The surface this nanobody covers is mostly β-strand with an adjoining stretch of loop, and it mixes exposed hydrophobic side chains with polar and charged ones. It belongs to a DUF1573 domain-containing protein from Bacteroidia. All structures and binding outcomes here are computed, and none has been checked by experiment.

Target sequence: MKVSFILLITLIFSACSGGGEQQSGTSVNNQKNATPAAFDFVEEIHNFGELIAGEKVIYSFPFTNTGGSDIKIEKAESECVCLEISFDQKAIKPGEKGLLRVVYDTSGLFGTQFQMFRISANNGTLTKELAVTADVRNENIIYQ

Starting nanobody: EVQLVESGGGLVQAGGSLRLSCVASGITISDNVMAWYRQPPGNERDWVATILKDGPKYADSVKGRFTVSRDNAKNTLYLQMNSLEPEDTATYYCWDVTNKIWGQGTLVTVSS

Here is the predicted structure of the unmutated complex.
């Protein structure tokens, strides 16, 4: 018999046993079943276009927390010292928006650039890789 | 109107190969930064490869197995995927980084 892949929706859900039911007791909130936090970035690679070497440019990557738990960003790492990434230290709640601010210093760079970085949140359980790109040219081209 | 349309996905056994295509219309992609991403079932979207003027860049998980290229005469980006593994199962998307346009995706399923 062929298994149809109707992975349909089984969504049942379960019980929304959301708490309501009085079972108050000592243990109170158990959010162990909360949906995990999730980043939703519309743009995961930002293209600065053409830059002249030595320019410093800034872009903030907007995202939404589309999960069910807070996002607390703890670090950002990149292999190139040309990127400086900053982020809000407070948690981003479900449904809220946040920004990752990137300062990109093109000093000493030349040609087509692609620079990745990684952010880590929630004690390392949530990570995301992002990038910036640009075409960096020298100052020999005169803009009149 | 501008579109990116992926094709070439399908079911393949582990160790096999597939070649994905991403055909652009409404824009010329020959000078654009283009990328491939994939979204495994139930997981977030992951970067796979980017093609730049000076060559491609690859995620470590696919380096040596996947090759990105483009054919300017056909306005098409390709992803050649060799030595496929079950972990490569995902919907694959192309992304025009310059124009900020996603394609609709093509599903690749790798069975063991």

Residues are numbered sequentially along each chain, without an antibody numbering scheme. Each candidate is made from the best design so far, the parent, and compared with it. The first parent has no reliably modelled position on the target.

## Candidate 1: positions 33 and 52

The binder gets phenylalanine in place of Val33 in CDR1 and tyrosine in place of Leu52 in CDR2. Neither old residue has contacts we can assign yet. Predicted affinity falls, and the starting design stays. The candidate also lacks a dependable pose, so the structure explains nothing.

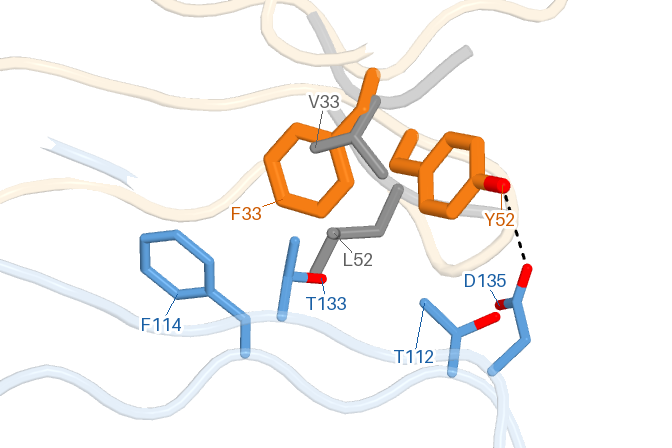
Phe33 and Tyr52 near target Thr112, Phe114, Thr133 and Asp135, with old side chains gray, new ones orange and target residues blue. Here and below, any dashes link polar atoms that lie close in one sampled model; the discussion ignores those that don't recur across predictions.

## Candidate 2: position 32

Next comes aspartate in place of Asn32 in CDR1, again with no known contacts to lose. The mutation is expected to help, and this becomes the parent. The binder now has a credible pose, yet Asp32 makes no consistent contact with the target. Its effect may be indirect, through loop shape or overall charge.

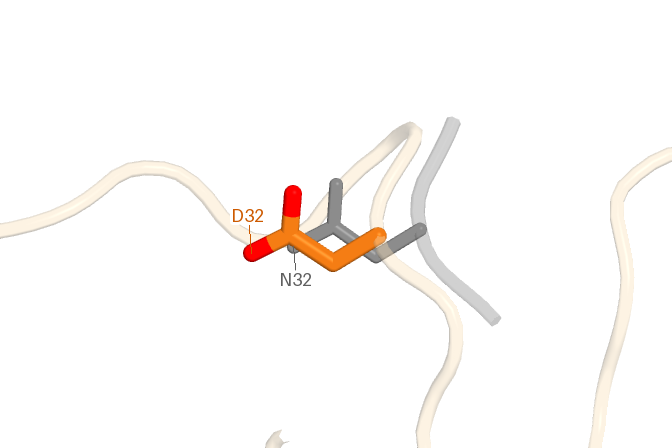
Aspartate in place of Asn32, with no target residue near enough to draw.

## Candidate 3: positions 52 and 100

This candidate has phenylalanine in place of Leu52 and arginine in place of Lys100 in CDR3. The leucine rests on target Thr112 and Phe114, while the lysine forms a salt bridge with target Glu43. The predicted effect is negative, and both mutations are dropped. The pose becomes uncertain. Each keeps the old chemical character but adds bulk, and either could be responsible.

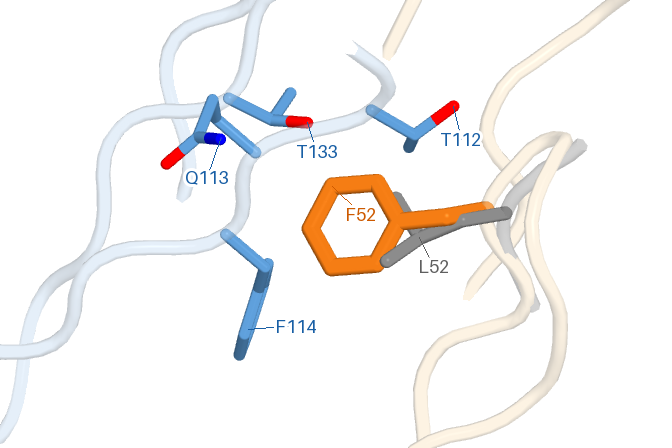
Phe52 laid onto the parent's pose, near target Thr112, Gln113, Phe114 and Thr133.

## Candidate 4: position 33

Here the binder takes aspartate in place of Val33, which lies against target Thr133. Predicted affinity falls sharply, so valine stays. No reliable pose remains. A carboxylate is costly to remove from water, and it probably finds nothing to compensate where valine made a nonpolar contact.

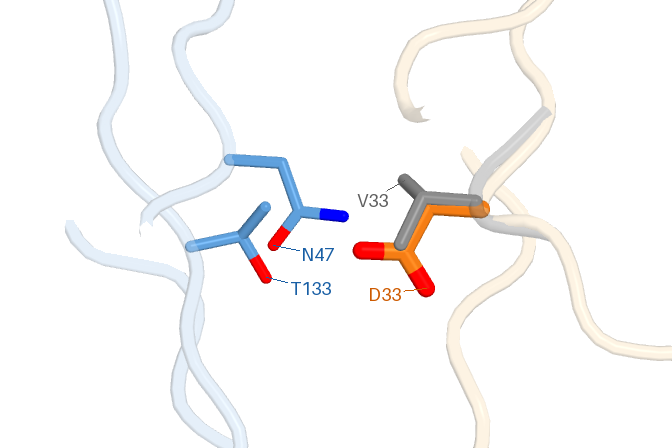
Asp33 laid onto the parent's pose, near target Asn47 and Thr133.

## Candidate 5: position 98

In CDR3 we have aspartate in place of Thr98, a residue that hydrogen-bonds to target Asn47. This is a much better predicted binder and becomes the parent. Asp98 keeps the bond, and the binder shifts on the target. With the same partner before and after, the gain may come from geometry: aspartate's oxygens sit one bond farther from the backbone than threonine's hydroxyl.

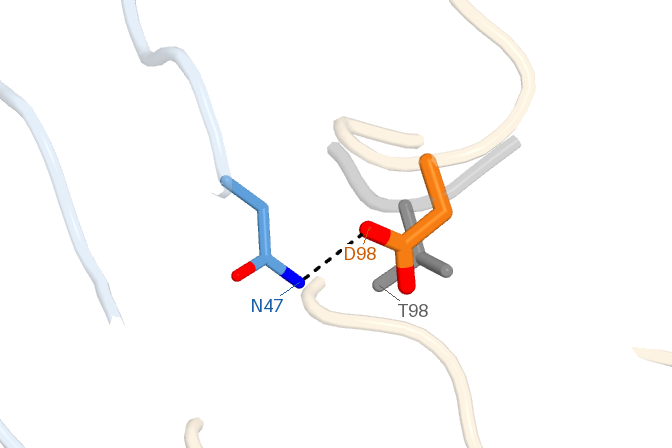
Aspartate in place of Thr98, beside target Asn47.

## Candidate 6: position 53

The mutation is glutamate in place of Lys53, the CDR2 residue that pairs with target Asp135. It is predicted to be harmful and is discarded. Glu53 holds no lasting contact with the target. Reversing the charge removes the salt bridge and probably adds repulsion from the aspartate.

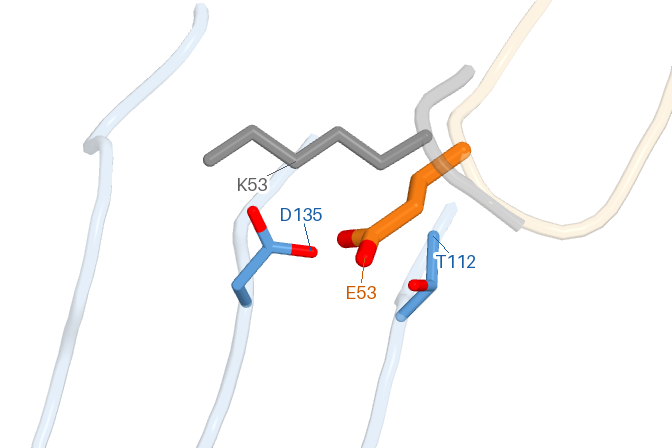
Glutamate in place of Lys53, with target Thr112 and Asp135.

## Candidate 7: position 33

Isoleucine in place of Val33 adds one carbon to the side chain touching target Thr133. The change is expected to hurt, and the parent stands. Ile33 meets target Asn47 instead, the pose moves, and the binder's framework Glu44 picks up a contact with target Leu126. Even this small addition seems to disturb the fit, and the new contacts do not make up for it.

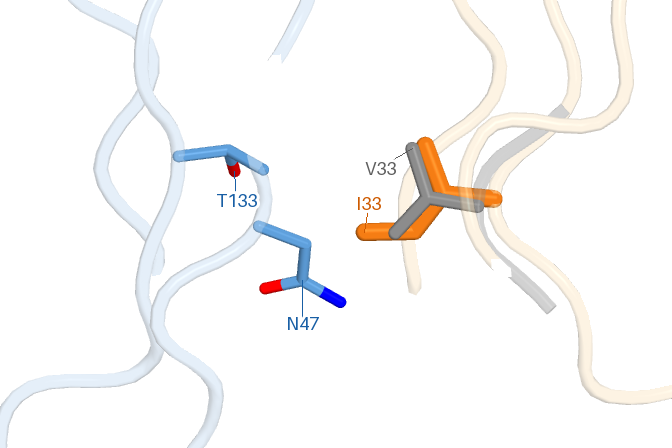
Isoleucine in place of Val33, with target Asn47 and Thr133.

## Candidate 8: position 50

CDR2 receives phenylalanine in place of Thr50, which sits against target Phe114. The predicted effect is strongly negative, so threonine is kept. The new ring touches target Ile45 as well as Phe114, and binder Lys53 presses against target Asp135. However, the binder moves and its Trp47 loses Phe114. The ring probably crowds out an existing aromatic contact, a reminder to look at the neighbours whenever one residue gains partners.

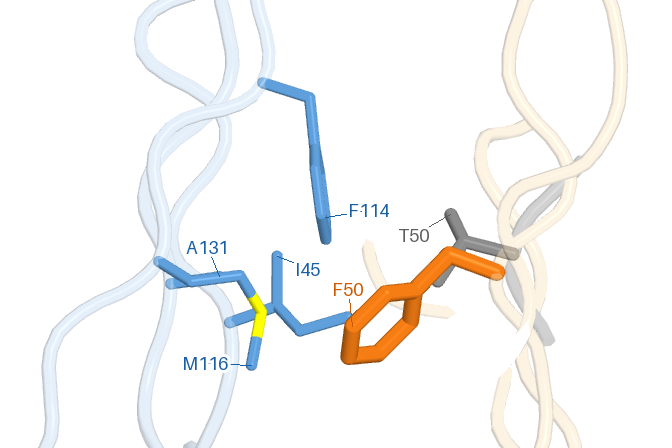
Phenylalanine in place of Thr50, among target Ile45, Phe114, Met116 and Ala131.

## Candidate 9: position 52

Tyrosine in place of Leu52 now appears alone. In this parent the leucine touches target Thr112, Phe114 and Thr133. The result is a much poorer predicted binder, and leucine remains. The pose can no longer be assigned with confidence. All the aromatic variants at this position have fared badly, and this single mutation suggests that a long, rigid ring does not fit the space.

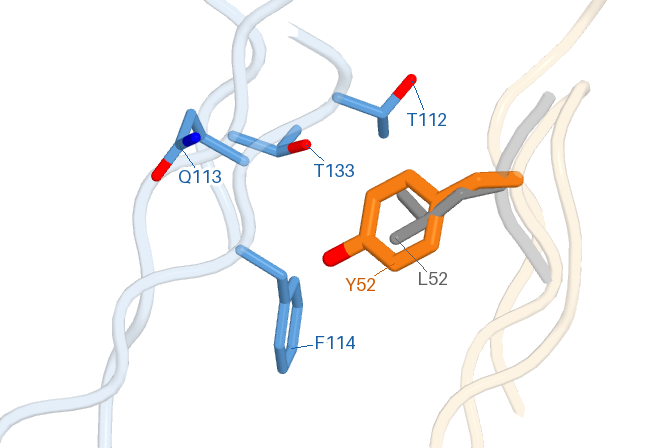
Tyr52 laid onto the parent's pose, near target Thr112, Gln113, Phe114 and Thr133.

## Candidate 10: positions 32 and 98

The binder gets asparagine in place of Asp32, which has no stable target contact, and serine in place of Asp98, which bonds to target Asn47. Predicted affinity falls steeply, and neither is kept. The binder loses its defined placement. Serine may be too short to hold Asn47 well, but the earlier gain at position 32 is also undone, so the causes cannot be separated.

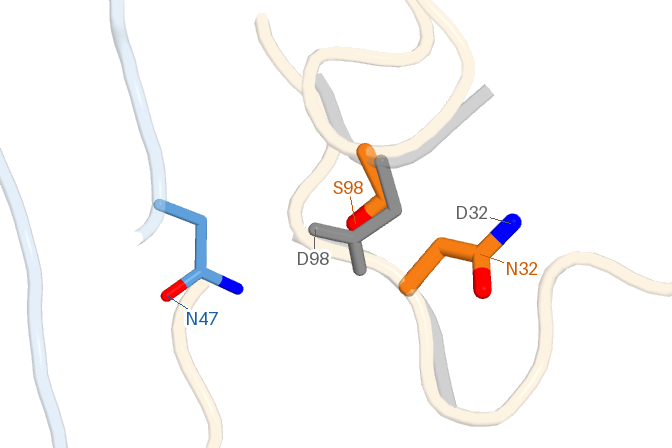
Ser98 and Asn32 laid onto the parent's pose, with target Asn47.

## Candidate 11: positions 97 and 98

Two CDR3 neighbours change: alanine in place of Val97, which contacts target Ile45, and asparagine in place of Asp98, the partner of target Asn47. The pair is predicted to be helpful and gives the new parent. Both contacts survive. In addition, binder Trp95 reaches target Ile45, and binder Glu44 touches target Leu126 and forms a salt bridge with target Lys128. The binder may be seating more closely, though this comparison cannot credit either mutation alone.

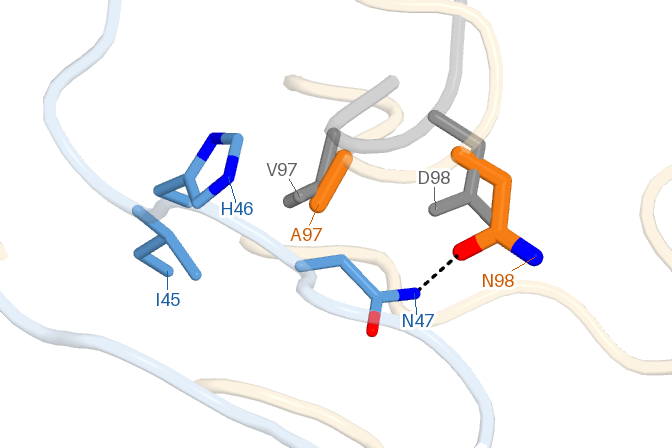
Alanine in place of Val97 and asparagine in place of Asp98, with target Ile45, His46 and Asn47.

## Candidate 12: positions 54 and 97

This one carries serine in place of Asp54 in CDR2 and valine in place of Ala97. The old residues touch target Thr112 and Ile45, respectively. Together they are expected to hurt considerably, and the parent is unchanged. Both local contacts persist, but binder Glu44 loses its salt bridge to target Lys128, and binder Trp102 loses its hydrogen bond to the backbone of target Val42. Valine's bulk might hold the framework away, although Ser54 could equally contribute.

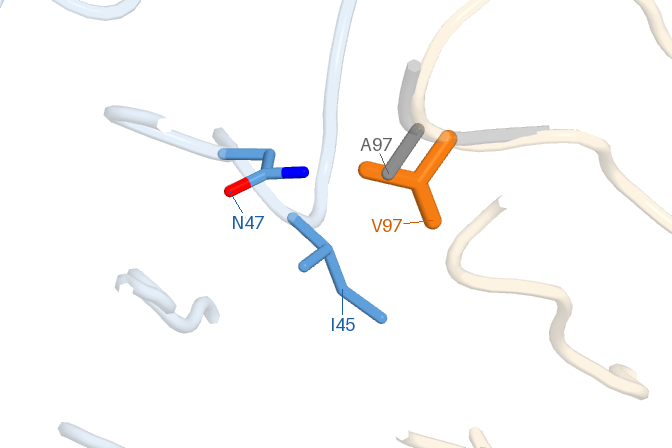
Valine in place of Ala97, with target Ile45 and Asn47.

## Candidate 13: position 98

The only mutation is aspartate in place of Asn98, which hydrogen-bonds to target Asn47. Predicted affinity falls, so asparagine is retained. Aspartate still makes the bond, and the contacts do not explain the difference. Alongside Ala97, the neutral amide may be preferred because it can both donate and accept hydrogen bonds and is easier to shield from water.

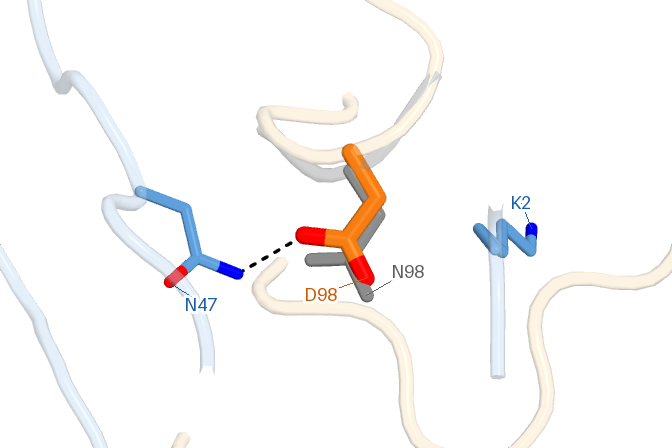
Aspartate in place of Asn98, with target Lys2 and Asn47.

## Candidate 14: position 100

Histidine in place of Lys100 alters a side chain that lies along target Glu43 and pairs with its charge. The predicted effect is negative, and lysine stays. His100 still touches Glu43, but a hydrogen bond replaces the salt bridge. Histidine is mostly uncharged at neutral pH, so the attraction is probably weaker.

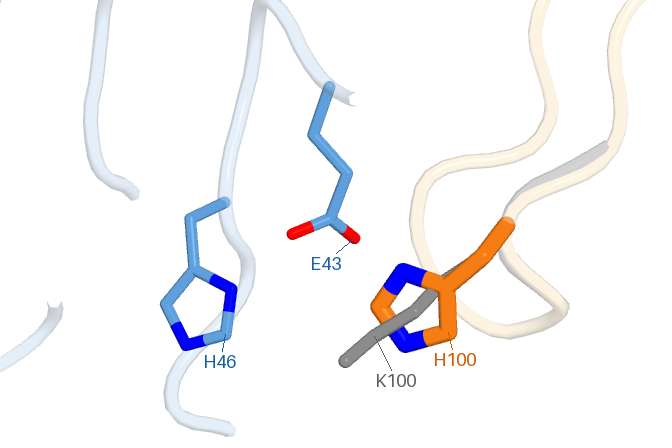
Histidine in place of Lys100, with target Glu43 and His46.

## Candidate 15: position 100

With asparagine in place of Lys100, the same pairing with target Glu43 is at stake. The mutation is predicted to be very harmful and is not carried forward. No trustworthy pose emerges. A short, neutral amide probably supplies neither the reach nor the charge of lysine.

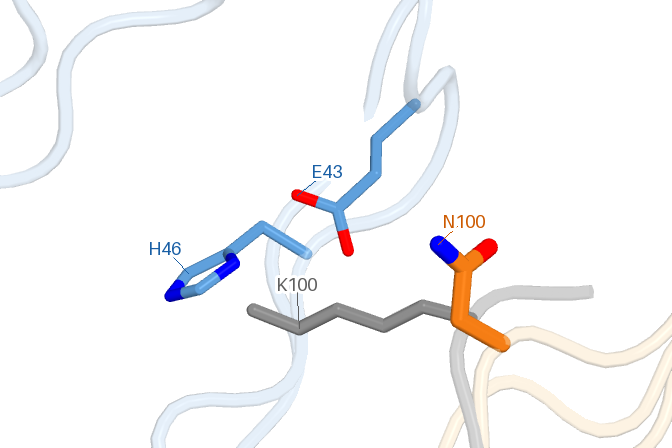
Asparagine in place of Lys100, with target Glu43 and His46.

## Candidate 16: positions 33 and 98

The binder takes histidine in place of Val33, which touches target Thr133, and threonine in place of Asn98, which bonds to target Asn47. This is a far poorer predicted binder, and the parent is kept. Its placement is unresolved. Earlier candidates cast doubt on both a larger residue at 33 and threonine at 98, so either or both may be at fault.

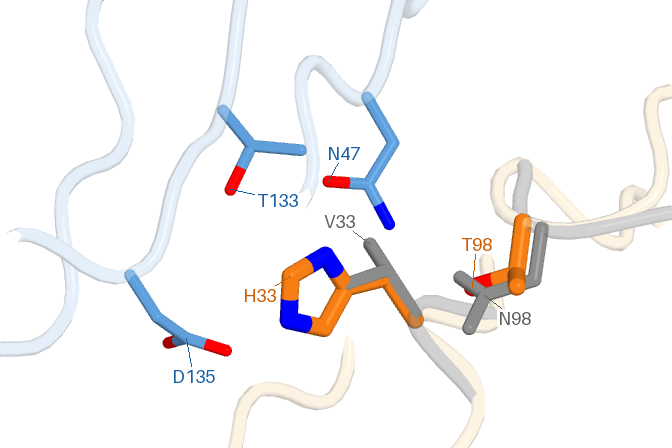
His33 and Thr98 laid onto the parent's pose, near target Asn47, Thr133 and Asp135.

## The resulting design

The best design is candidate 11, which differs from the start by Asp32, Ala97 and Asn98. It is a far better predicted binder than the start, though its modelled interface is only moderately certain.

Final nanobody: EVQLVESGGGLVQAGGSLRLSCVASGITISDDVMAWYRQPPGNERDWVATILKDGPKYADSVKGRFTVSRDNAKNTLYLQMNSLEPEDTATYYCWDANNKIWGQGTLVTVSS

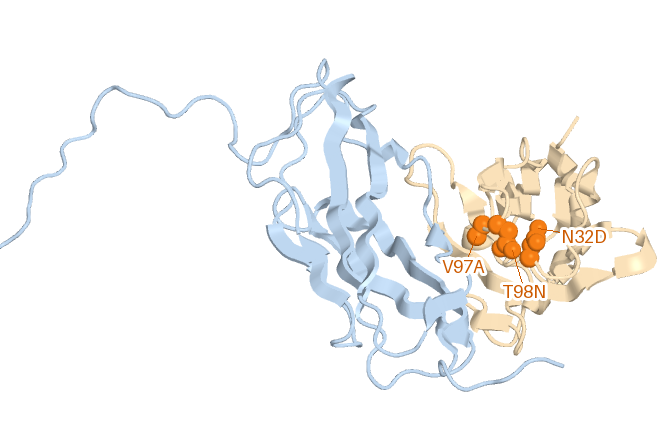
The final complex, with the target pale blue, the binder pale orange and side chains that differ from the start as orange spheres.

## What this target wants

The predictions favor snug coverage of the target's exposed hydrophobic residues. Target Phe114 is met by binder Trp47, Thr50, Leu52 and Lys57, and target Ile45 by binder Tyr37, Trp95 and Ala97. Positions 33, 50 and 52 do best with valine, threonine and leucine. Alanine at 97 belongs to the best combination, although its own contribution is not isolated.

Around this packing, the predictions favor matched polar partners: binder lysines at 53 and 100 for target Asp135 and Glu43, and asparagine at 98 for target Asn47. Aspartate at 32 is favored without a steady contact. The framework also takes part, though it was never varied: binder Glu44 and Arg45 form salt bridges with target Lys128 and Glu44, respectively, and binder Trp102 bonds to the target backbone.

The changes to avoid, by these predictions, are aromatic rings at 50 or 52, extra bulk or a negative charge at 33, charge reversal at 53, and loss of the positive charge at 100.